Side-chain changes in a minibinder against a Mycolicibacterium Zn-ribbon-like protein

The chemical problem at this site was how to cover a largely nonpolar but uneven surface, where alanines lie among bulky aromatic rings and leucines, while accommodating the charged residues around it. The target was a conserved Mycolicibacterium protein containing a Zn-ribbon-like motif, and the binder was a helical miniprotein of 75 residues. None of these binders was made or assayed, so all structures and binding effects are computed predictions.

Target sequence: MRKDLEQVCEFLELWTAVVDAGTETKRVLVLNELLTRFATSPSITNHDGSGWHLHYRDADAGFAATLAGATSAAAAHFLTERGMQRIRRCALDECTMAFVDFSRPGTQKYCTHRCANRDAVRRHRAGSAGTGARL

Starting binder: MSERYRERRRLVDELFPGMTLDEVEEEMERFEREFRELAEEMGNSEKAQNGLAVVRYAVETFREIIEEIRREERR

Folding the sequences together gives this model.
Amino acid sequence: MRKDLEQVCEFLELWTAVVDAGTETKRVLVLNELLTRFATSPSITNHDGSGWHLHYRDADAGFAATLAGATSAAAAHFLTERGMQRIRRCALDECTMAFVDFSRPGTQKYCTHRCANRDAVRRHRAGSAGTGARL
Amino acid sequence: MSERYRERRRLVDELFPGMTLDEVEEEMERFEREFRELAEEMGNSEKAQNGLAVVRYAVETFREIIEEIRREERR
């Protein structure tokens, strides 16, 4: 249980770095680290002394590693098909959520319609309060 | 078989080697349940809530992939 918690925390740190990457190249590097750390790939091993053989990740690799690997692969699959820019933070300042932009134009700014509506109300109030007071 | 089917079949086989689609589906249910429990243990922090959101996205994505694979293989 504590080992799973530590692995989940590690995944969450790397995922946060994917979300907040400042360039597409950096995002790819962090995604690749997630895939290398958690995603299954075949390897050649002799860990049981029976000779060299192909080994896929053990089904008992643990909940945290398997979850992190599956999640990372899903994200990588989508982003390589639709664009690295499709993971963003919600544009509403008080919202801390990231989201995946599935919209056809690829220009979604808010994680939900609720956040979009809340930000529109805030901008209207700010405009009505004379945000150009300096002028 | 379509290119999309082959890509998705390969993805599932590489991520869940030696597992049937039914076993993968059961694993997805375990992921969501156990991650939700861990998020609560972490106090439902911002980081944990963002993690739960992406995990749920991934689970839903794999459920859809599994259903598409099942449809193609029934033909």
């Amino acid at each position: 249980m504590r080992k799973d918690l530590e692995q989940v925390c590690e995944f969450l740190e790397l995922w946060t770095a994917v979300v907040d990457a400042g360039t597409e190249t950096k995002r790819v590097l962090v995604l690749n680290e997630l895939l290398t750390r958690f995603a299954t790939s075949p390897s050649i091993t002799n860990h049981d002394g029976s000779g060299w053989h192909l080994h896929y990740r053990d089904a008992d690799a643990g909940f945290a590693a398997t979850l992190a690997g599956a999640t990372s692969a899903a994200a990588a699959h989508f982003l390589t098909e639709r664009g690295m820019q499709r993971i963003r933070r919600c544009a509403l300042d008080e919202c801390t959520m990231a989201f995946v932009d599935f919209s056809r134009p690829g220009t979604q700014k808010y994680c939900t319609h609720r956040c979009a509506n809340r930000d529109a109300v805030r901008r209207h109030r700010a405009g009505s309060a004379g945000t150009g007071a300096r002028l | 078989m379509s290119e999309r089917y082959r890509e998705r079949r390969r993805l599932v086989d590489e991520l869940f080697p030696g597992m049937t689609l039914d076993e993968v589906e059961e694993e997805m249910e375990r992921f969501e349940r156990e991650f939700r429990e861990l998020a609560e243990e972490m106090g439902n922090s911002e980081k944990a809530q963002n993690g739960l959101a992406v995990v749920r996205y991934a689970v839903e994505t794999f459920r859809e992939i599994i259903e598409e694979i099942r449809r193609e293989e029934r033909r």

Each candidate was compared with the parent sequence, meaning the best design up to that point, and its changes were carried forward only if it ranked higher.

The F35Y candidate was weighed against the starting binder, and its predicted binding was worse. Phe35, in binder helix 2, had rested against the target's Val8 and Leu67, whereas the tyrosine version could not be placed reliably on the target. The added hydroxyl probably lacked a hydrogen-bond partner between those aliphatic side chains.

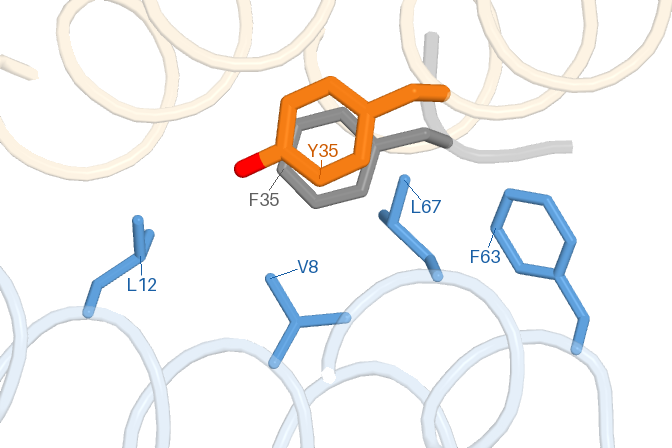
F35Y beside target Val8, Leu12, Phe63 and Leu67, with the old side chain in gray, the new one in orange and target residues in blue. Each close-up shows one of several predicted models, with close polar atoms joined by dashes; the description keeps to bonds found in a majority of the models.

With K47R, the binder's predicted affinity fell. Lys47, in binder helix 3, had lain against the target's Glu13 and formed a salt bridge with it. Arginine preserved the positive charge, yet no dependable complex emerged, leaving no new contacts to explain the loss.

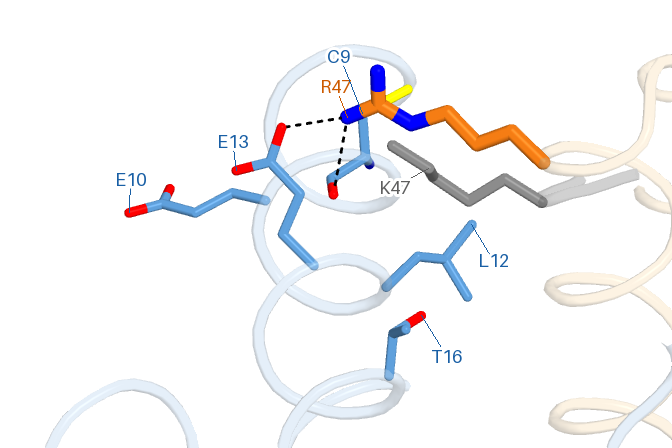
K47R near target Cys9, Glu10, Leu12, Glu13 and Thr16.

The F31L candidate's modelled grip was far tighter than before. In binder helix 2, Leu31 met the same target residues as the phenylalanine had: Phe63, Thr66 and Leu67. Elsewhere, binder Met28 gained contact with target Ala70 and binder Leu38 with target Val8, while binder Val54 lost target Phe11. A smaller side chain that was still hydrophobic may have let helix 2 settle more snugly. This candidate became the parent sequence.

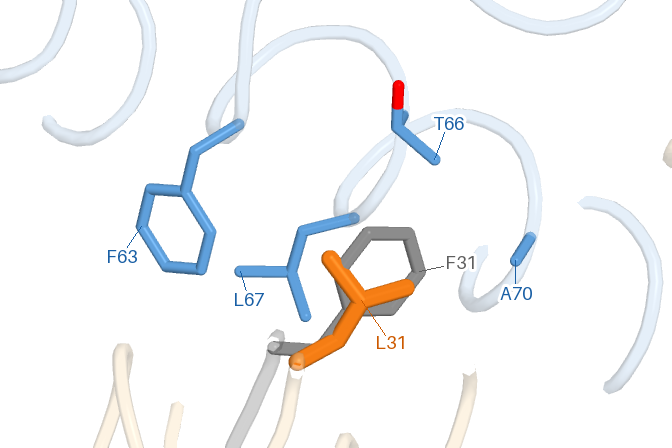
F31L among target Phe63, Thr66, Leu67 and Ala70.

Set against that new parent, I65Q was predicted to bind far worse. Ile65, in binder helix 3, had leaned on the target's His77, which glutamine only grazed. Binder Met42 also lost target Leu12, and binder Tyr57 traded target Phe99 for Phe78. Although histidine is polar, its ring offers a flat face, which apparently suited a branched hydrocarbon better than a flexible amide.

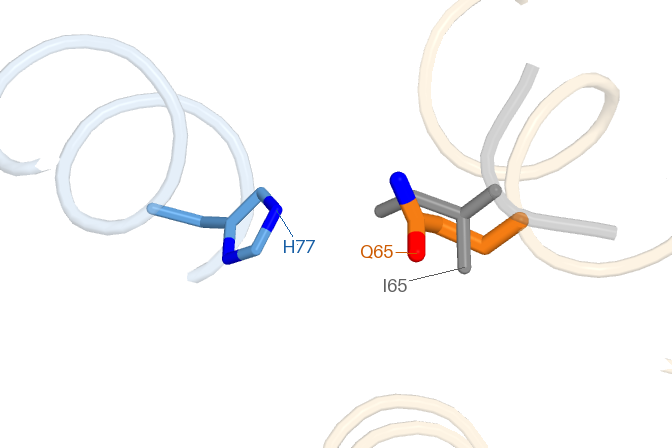
I65Q next to target His77.

With E46Q, the computed affinity dropped. Glu46, near the start of binder helix 3, had formed a salt bridge with the target's Arg89 and sat against Thr96. Glutamine made only glancing contact with target Cys95, Thr96 and Met97. Because the two side chains are nearly the same shape, the missing negative charge was the likeliest cause.

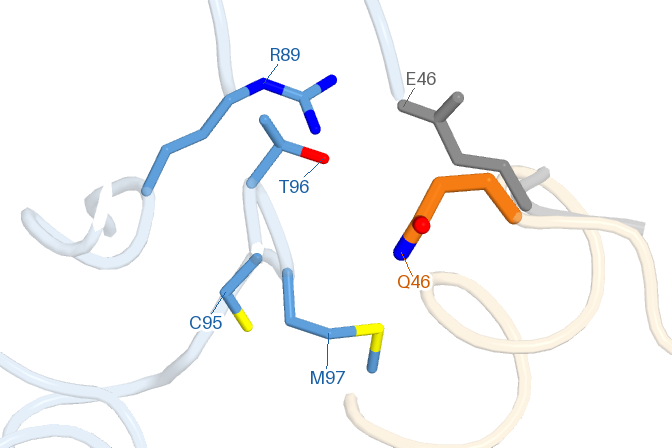
E46Q with target Arg89, Cys95, Thr96 and Met97.

The V54P candidate's predicted hold was looser than the parent's. Proline kept valine's contacts with the target's Trp15 and Thr71, but other pairs separated: binder Arg4 from target Glu81, binder Met42 from target Leu12, and binder Asn50 from target Met97. Proline cannot donate a backbone hydrogen bond, so these scattered losses may have reflected a distortion of binder helix 3, where it sat.

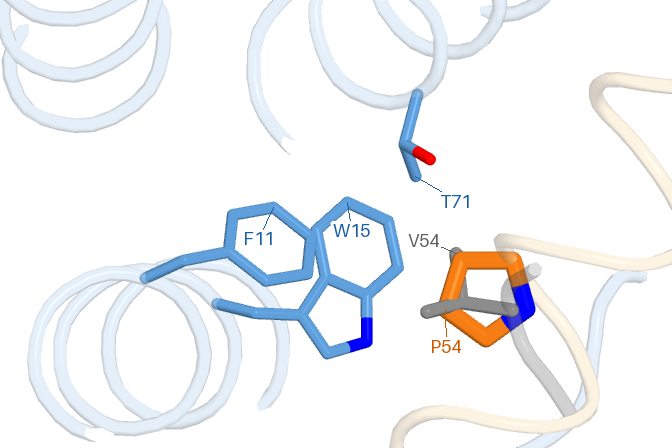
V54P facing target Phe11, Trp15 and Thr71.

R4N was compared with the parent sequence, and its predicted binding was about equivalent. Arg4, in binder helix 1, had made a salt bridge to the target's Glu81, while asparagine found no lasting partner. That bridge seemed to be worth little, perhaps because binder Arg8 also paired with the same glutamate. The parent kept Arg4.

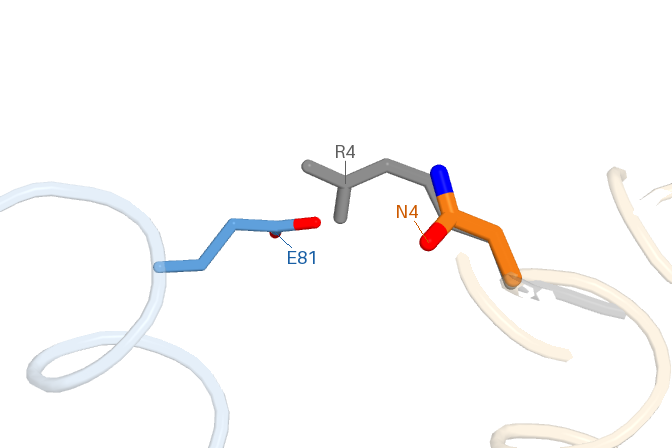
R4N and target Glu81.

With F62V, the expected affinity declined. Phe62, in binder helix 3, had covered the target's Ala70 and Ala74, but valine scarcely reached Ala74, and binder Met42 lost target Leu12 as well. Alanines leave a low stretch on a helix surface, and filling it probably required a longer side chain from the binder.

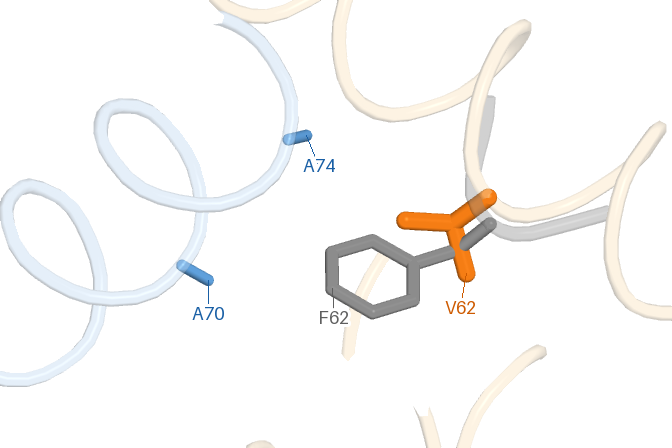
F62V opposite target Ala70 and Ala74.

The candidate combining L11H and E46T had a far looser predicted grip. Leu11, in binder helix 1, had contacted the target's His77, and binder Glu46 had engaged target Arg89 and Thr96. The double variant gave no trustworthy binding arrangement. Losing a hydrophobic contact and losing an ion pair could both have hurt, but their shares could not be separated.

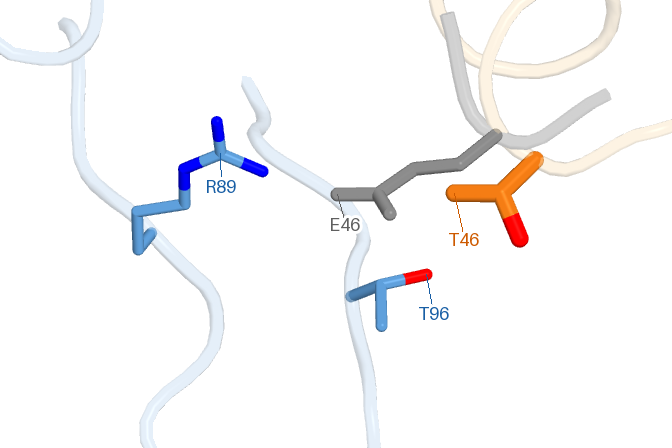
E46T near target Arg89 and Thr96, with the variant laid onto the earlier design's pose.

E34I and A58Y were assessed together, and binding was computed to be far worse. Glu34, in binder helix 2, had lain along the target's Phe63, and Ala58, in helix 3, against target Thr71. How this candidate would sit on the target remained uncertain. A tyrosine ring might have overcrowded a space occupied by a methyl group, though neither change was tried alone.

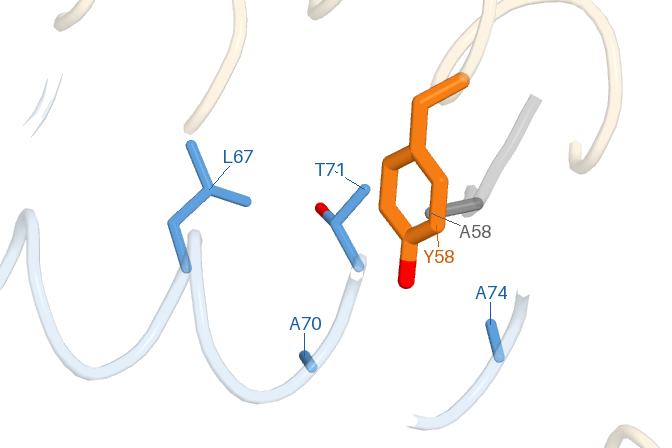
A58Y among target Leu67, Ala70, Thr71 and Ala74.

With E46D and Y57L, both in binder helix 3, the predicted affinity rose. Asp46 hydrogen-bonded to the target's Thr96, replacing glutamate's packing there and its bridge to Arg89. Binder Tyr57 had contacted target Phe99, Val100 and Phe102 and hydrogen-bonded to the Val100 backbone. Leucine gave up that bond and Phe99, kept Val100 and Phe102, and added target Ala75 and Phe78. Binder Val54 also regained target Phe11. Leucine may have fitted better into the nonpolar space between the target's helix and strand, but the gain belonged to the pair, and both changes entered the parent sequence alongside F31L.

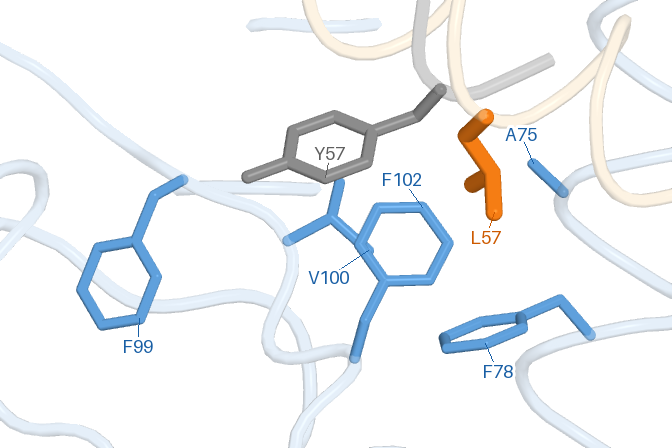
Y57L with target Ala75, Phe78, Phe99, Val100 and Phe102.

The modelled grip of the candidate carrying R8E and A48T was neither appreciably tighter nor looser. Arg8, in binder helix 1, had rested on the target's His77 and bridged to Glu81, whereas glutamate merely brushed His77. In helix 3, binder residue 48 skimmed target Leu12 as either alanine or threonine. Binder Leu15 moved from target Ala73 to Gly69, and binder Phe35 and Leu38 lost target Val8 and Leu5, respectively. Again a single bridge to Glu81 looked dispensable, although the changes could have offset each other. Neither was kept.

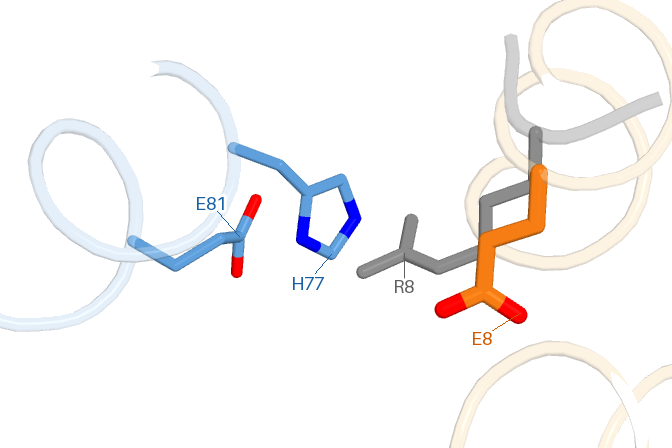
R8E beside target His77 and Glu81.

K47R was evaluated again, now in the parent carrying F31L, E46D and Y57L, and its predicted binding was roughly equivalent. Here binder Lys47 had only faint contact with the target's Leu12, Glu13 and Thr16. Arginine settled against Leu12 and formed a salt bridge with Glu13, without a net benefit, so lysine stayed. The contrast with the earlier attempt suggested that tolerance for this change depended on the surrounding sequence.

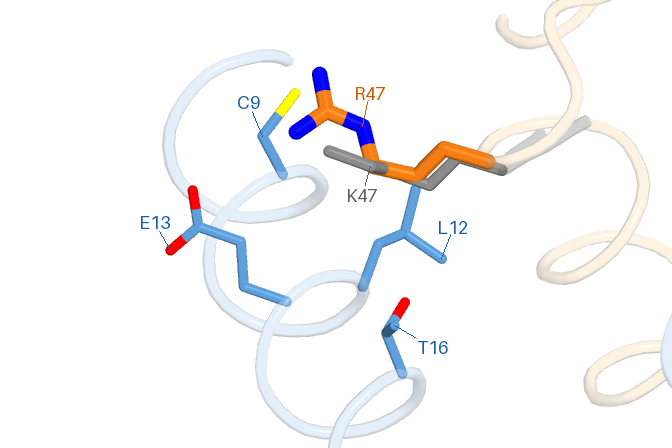
K47R alongside target Cys9, Leu12, Glu13 and Thr16.

With F62V repeated in this parent, the computed affinity fell. Once more, the binder's ring over target Ala70 and Ala74 gave way to a marginal contact with Ala74. Binder Leu11 gained contact with target His77, evidently without making up the difference. A loss in both backgrounds strengthened the case for a large side chain here.

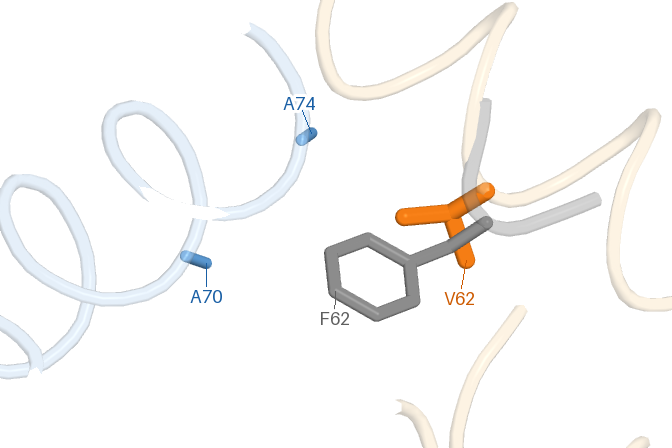
F62V across from target Ala70 and Ala74.

The T61L candidate's predicted grip was much looser than before. Thr61, in binder helix 3, had sat against the target's Ala74 and His77. Leucine reached target Ala74, Ala75, Phe78 and Phe102, and the binder shifted position. Binder Leu11, Lys47 and Leu57 picked up target His77, Cys9 and Trp15, respectively, but binder Leu31 lost target Thr66 and Leu67, and binder Leu38 lost target Val8. The extra bulk seemed to win local contacts at the cost of levering helix 2 out of place.

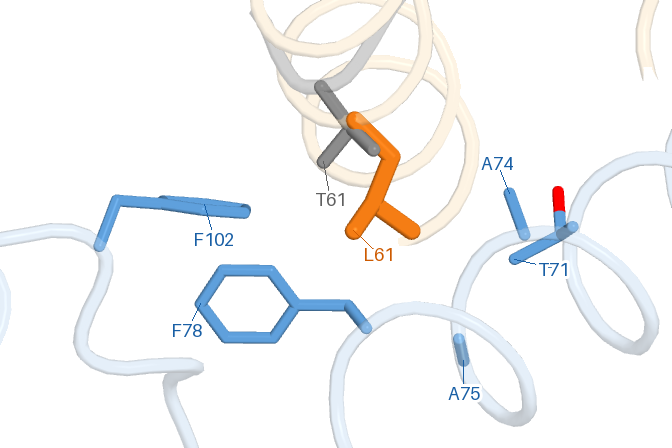
T61L near target Thr71, Ala74, Ala75, Phe78 and Phe102, with the old binder laid onto the new pose.

Judged against the parent sequence, V54E had far worse predicted binding. Binder Val54 had nestled among the target's Phe11, Trp15 and Thr71, and with glutamate no credible placement was found. Burying a carboxylate there would probably strip away its water without supplying a countercharge.

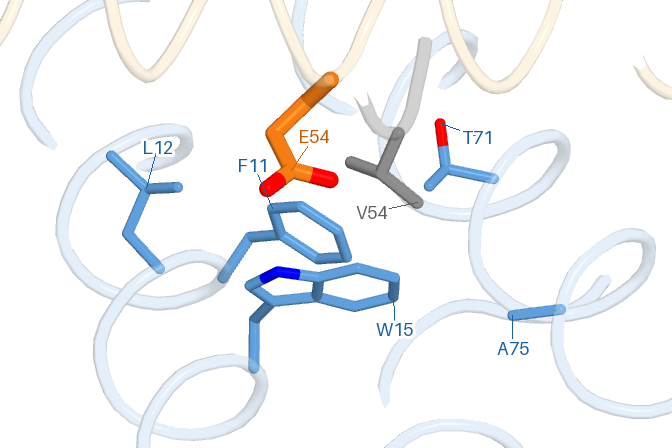
V54E among target Phe11, Leu12, Trp15, Thr71 and Ala75.

With L38R, the expected affinity stayed about where it was. Leu38, in binder helix 2, had touched the target's Leu5 and Val8. Arginine stretched along target Arg2, Leu5 and Phe63 and bridged to Asp4, but also brought its positive charge close to that of Arg2. Binder Glu41 replaced Met42 against target Leu5, and binder Val54 lost target Phe11. The gains and penalties plausibly cancelled, and the parent retained leucine.

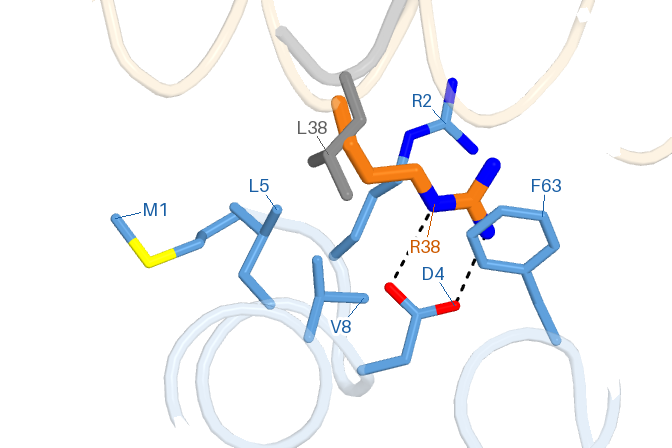
L38R with target Arg2, Asp4, Leu5, Val8 and Phe63.

The N50A candidate's modelled hold was essentially unchanged. Asn50, in binder helix 3, had hydrogen-bonded to the backbone of target Ala98, while alanine used its own backbone to bond with target Trp15. Binder Asp46 exchanged its hydrogen bond to target Thr96 for a salt bridge with Arg89, and binder Phe35 and Val55 lost target Val8 and Leu67, respectively. The polar contacts here appeared able to rearrange at little cost. The change was not carried forward.

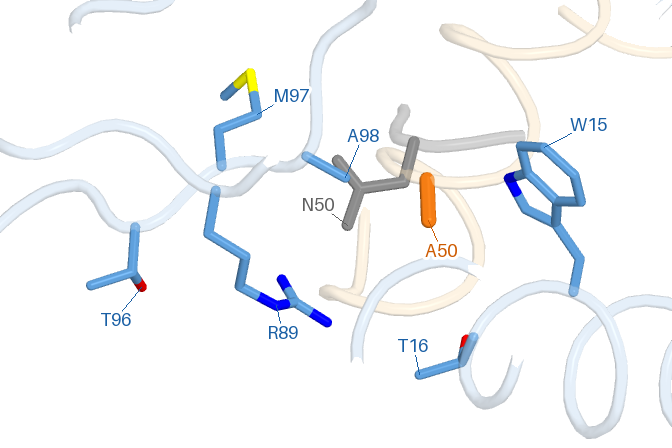
N50A near target Trp15, Thr16, Arg89, Thr96 and Ala98.

V54G was weighed against the parent sequence, and its predicted binding was better. Where valine had pressed against the target's Phe11, Trp15 and Thr71, glycine hardly met the latter two. In binder helix 2, Glu27 gained target Thr66, Phe35 gained target Phe63 and Leu38 gained target Arg2. Meanwhile, binder Phe35 lost target Val8, binder Met42 lost target Leu5, and binder Asp46 lost its bond to target Thr96. Glycine usually destabilizes a helix, so the local contacts did not explain the gain. Removing the side chain may have allowed better seating overall, without proline's backbone constraint or glutamate's charge. The change was kept.

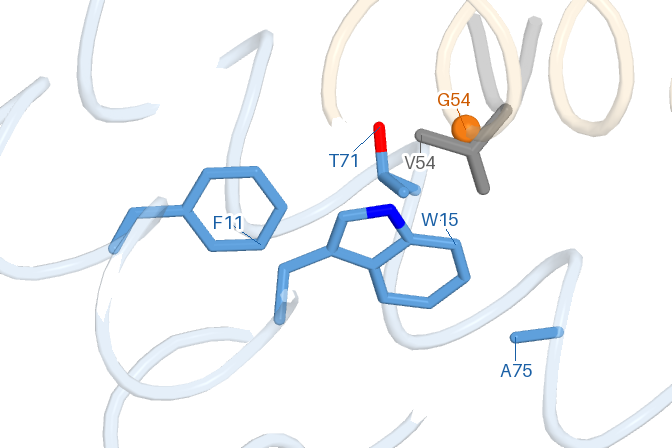
V54G facing target Phe11, Trp15, Thr71 and Ala75.

The best design overall therefore carried F31L, E46D, V54G and Y57L. It was predicted to bind far better than the starting binder, and its interface was modelled with confidence.

Final binder: MSERYRERRRLVDELFPGMTLDEVEEEMERLEREFRELAEEMGNSDKAQNGLAGVRLAVETFREIIEEIRREERR

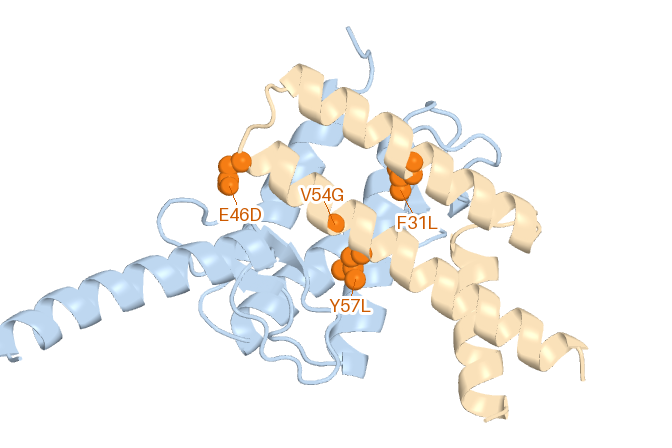
The whole final complex, with the target in pale blue, the binder in pale orange and the side chains that differ from the start as orange spheres.

Taken together, the predictions favored a hydrophobic face on binder helices 2 and 3, with each side chain sized to its place. Binder position 31 did better with leucine than phenylalanine against target Phe63, Thr66 and Leu67, while position 35 preferred phenylalanine to tyrosine. Along helix 3, they favored glycine at 54 opposite target Trp15 and Thr71, a compact threonine at 61, a large ring at 62 over target Ala70 and Ala74, and nonpolar isoleucine at 65 against target His77. Leucine at 57 and alanine at 58 belonged to the same face, although the evidence for each came from paired changes.

Among the binder's polar positions, the predictions favored an acidic residue at 46, near target Arg89 and Thr96, and were more forgiving at 4, 8 and 50. The things to avoid were added polarity at 35 or 65, proline or a negative charge at 54, a short side chain at 62, and extra bulk at 61 and possibly 58. An additional salt bridge or local contact did not reliably improve predicted binding, which seemed to depend more on helices 2 and 3 lying comfortably against the target together.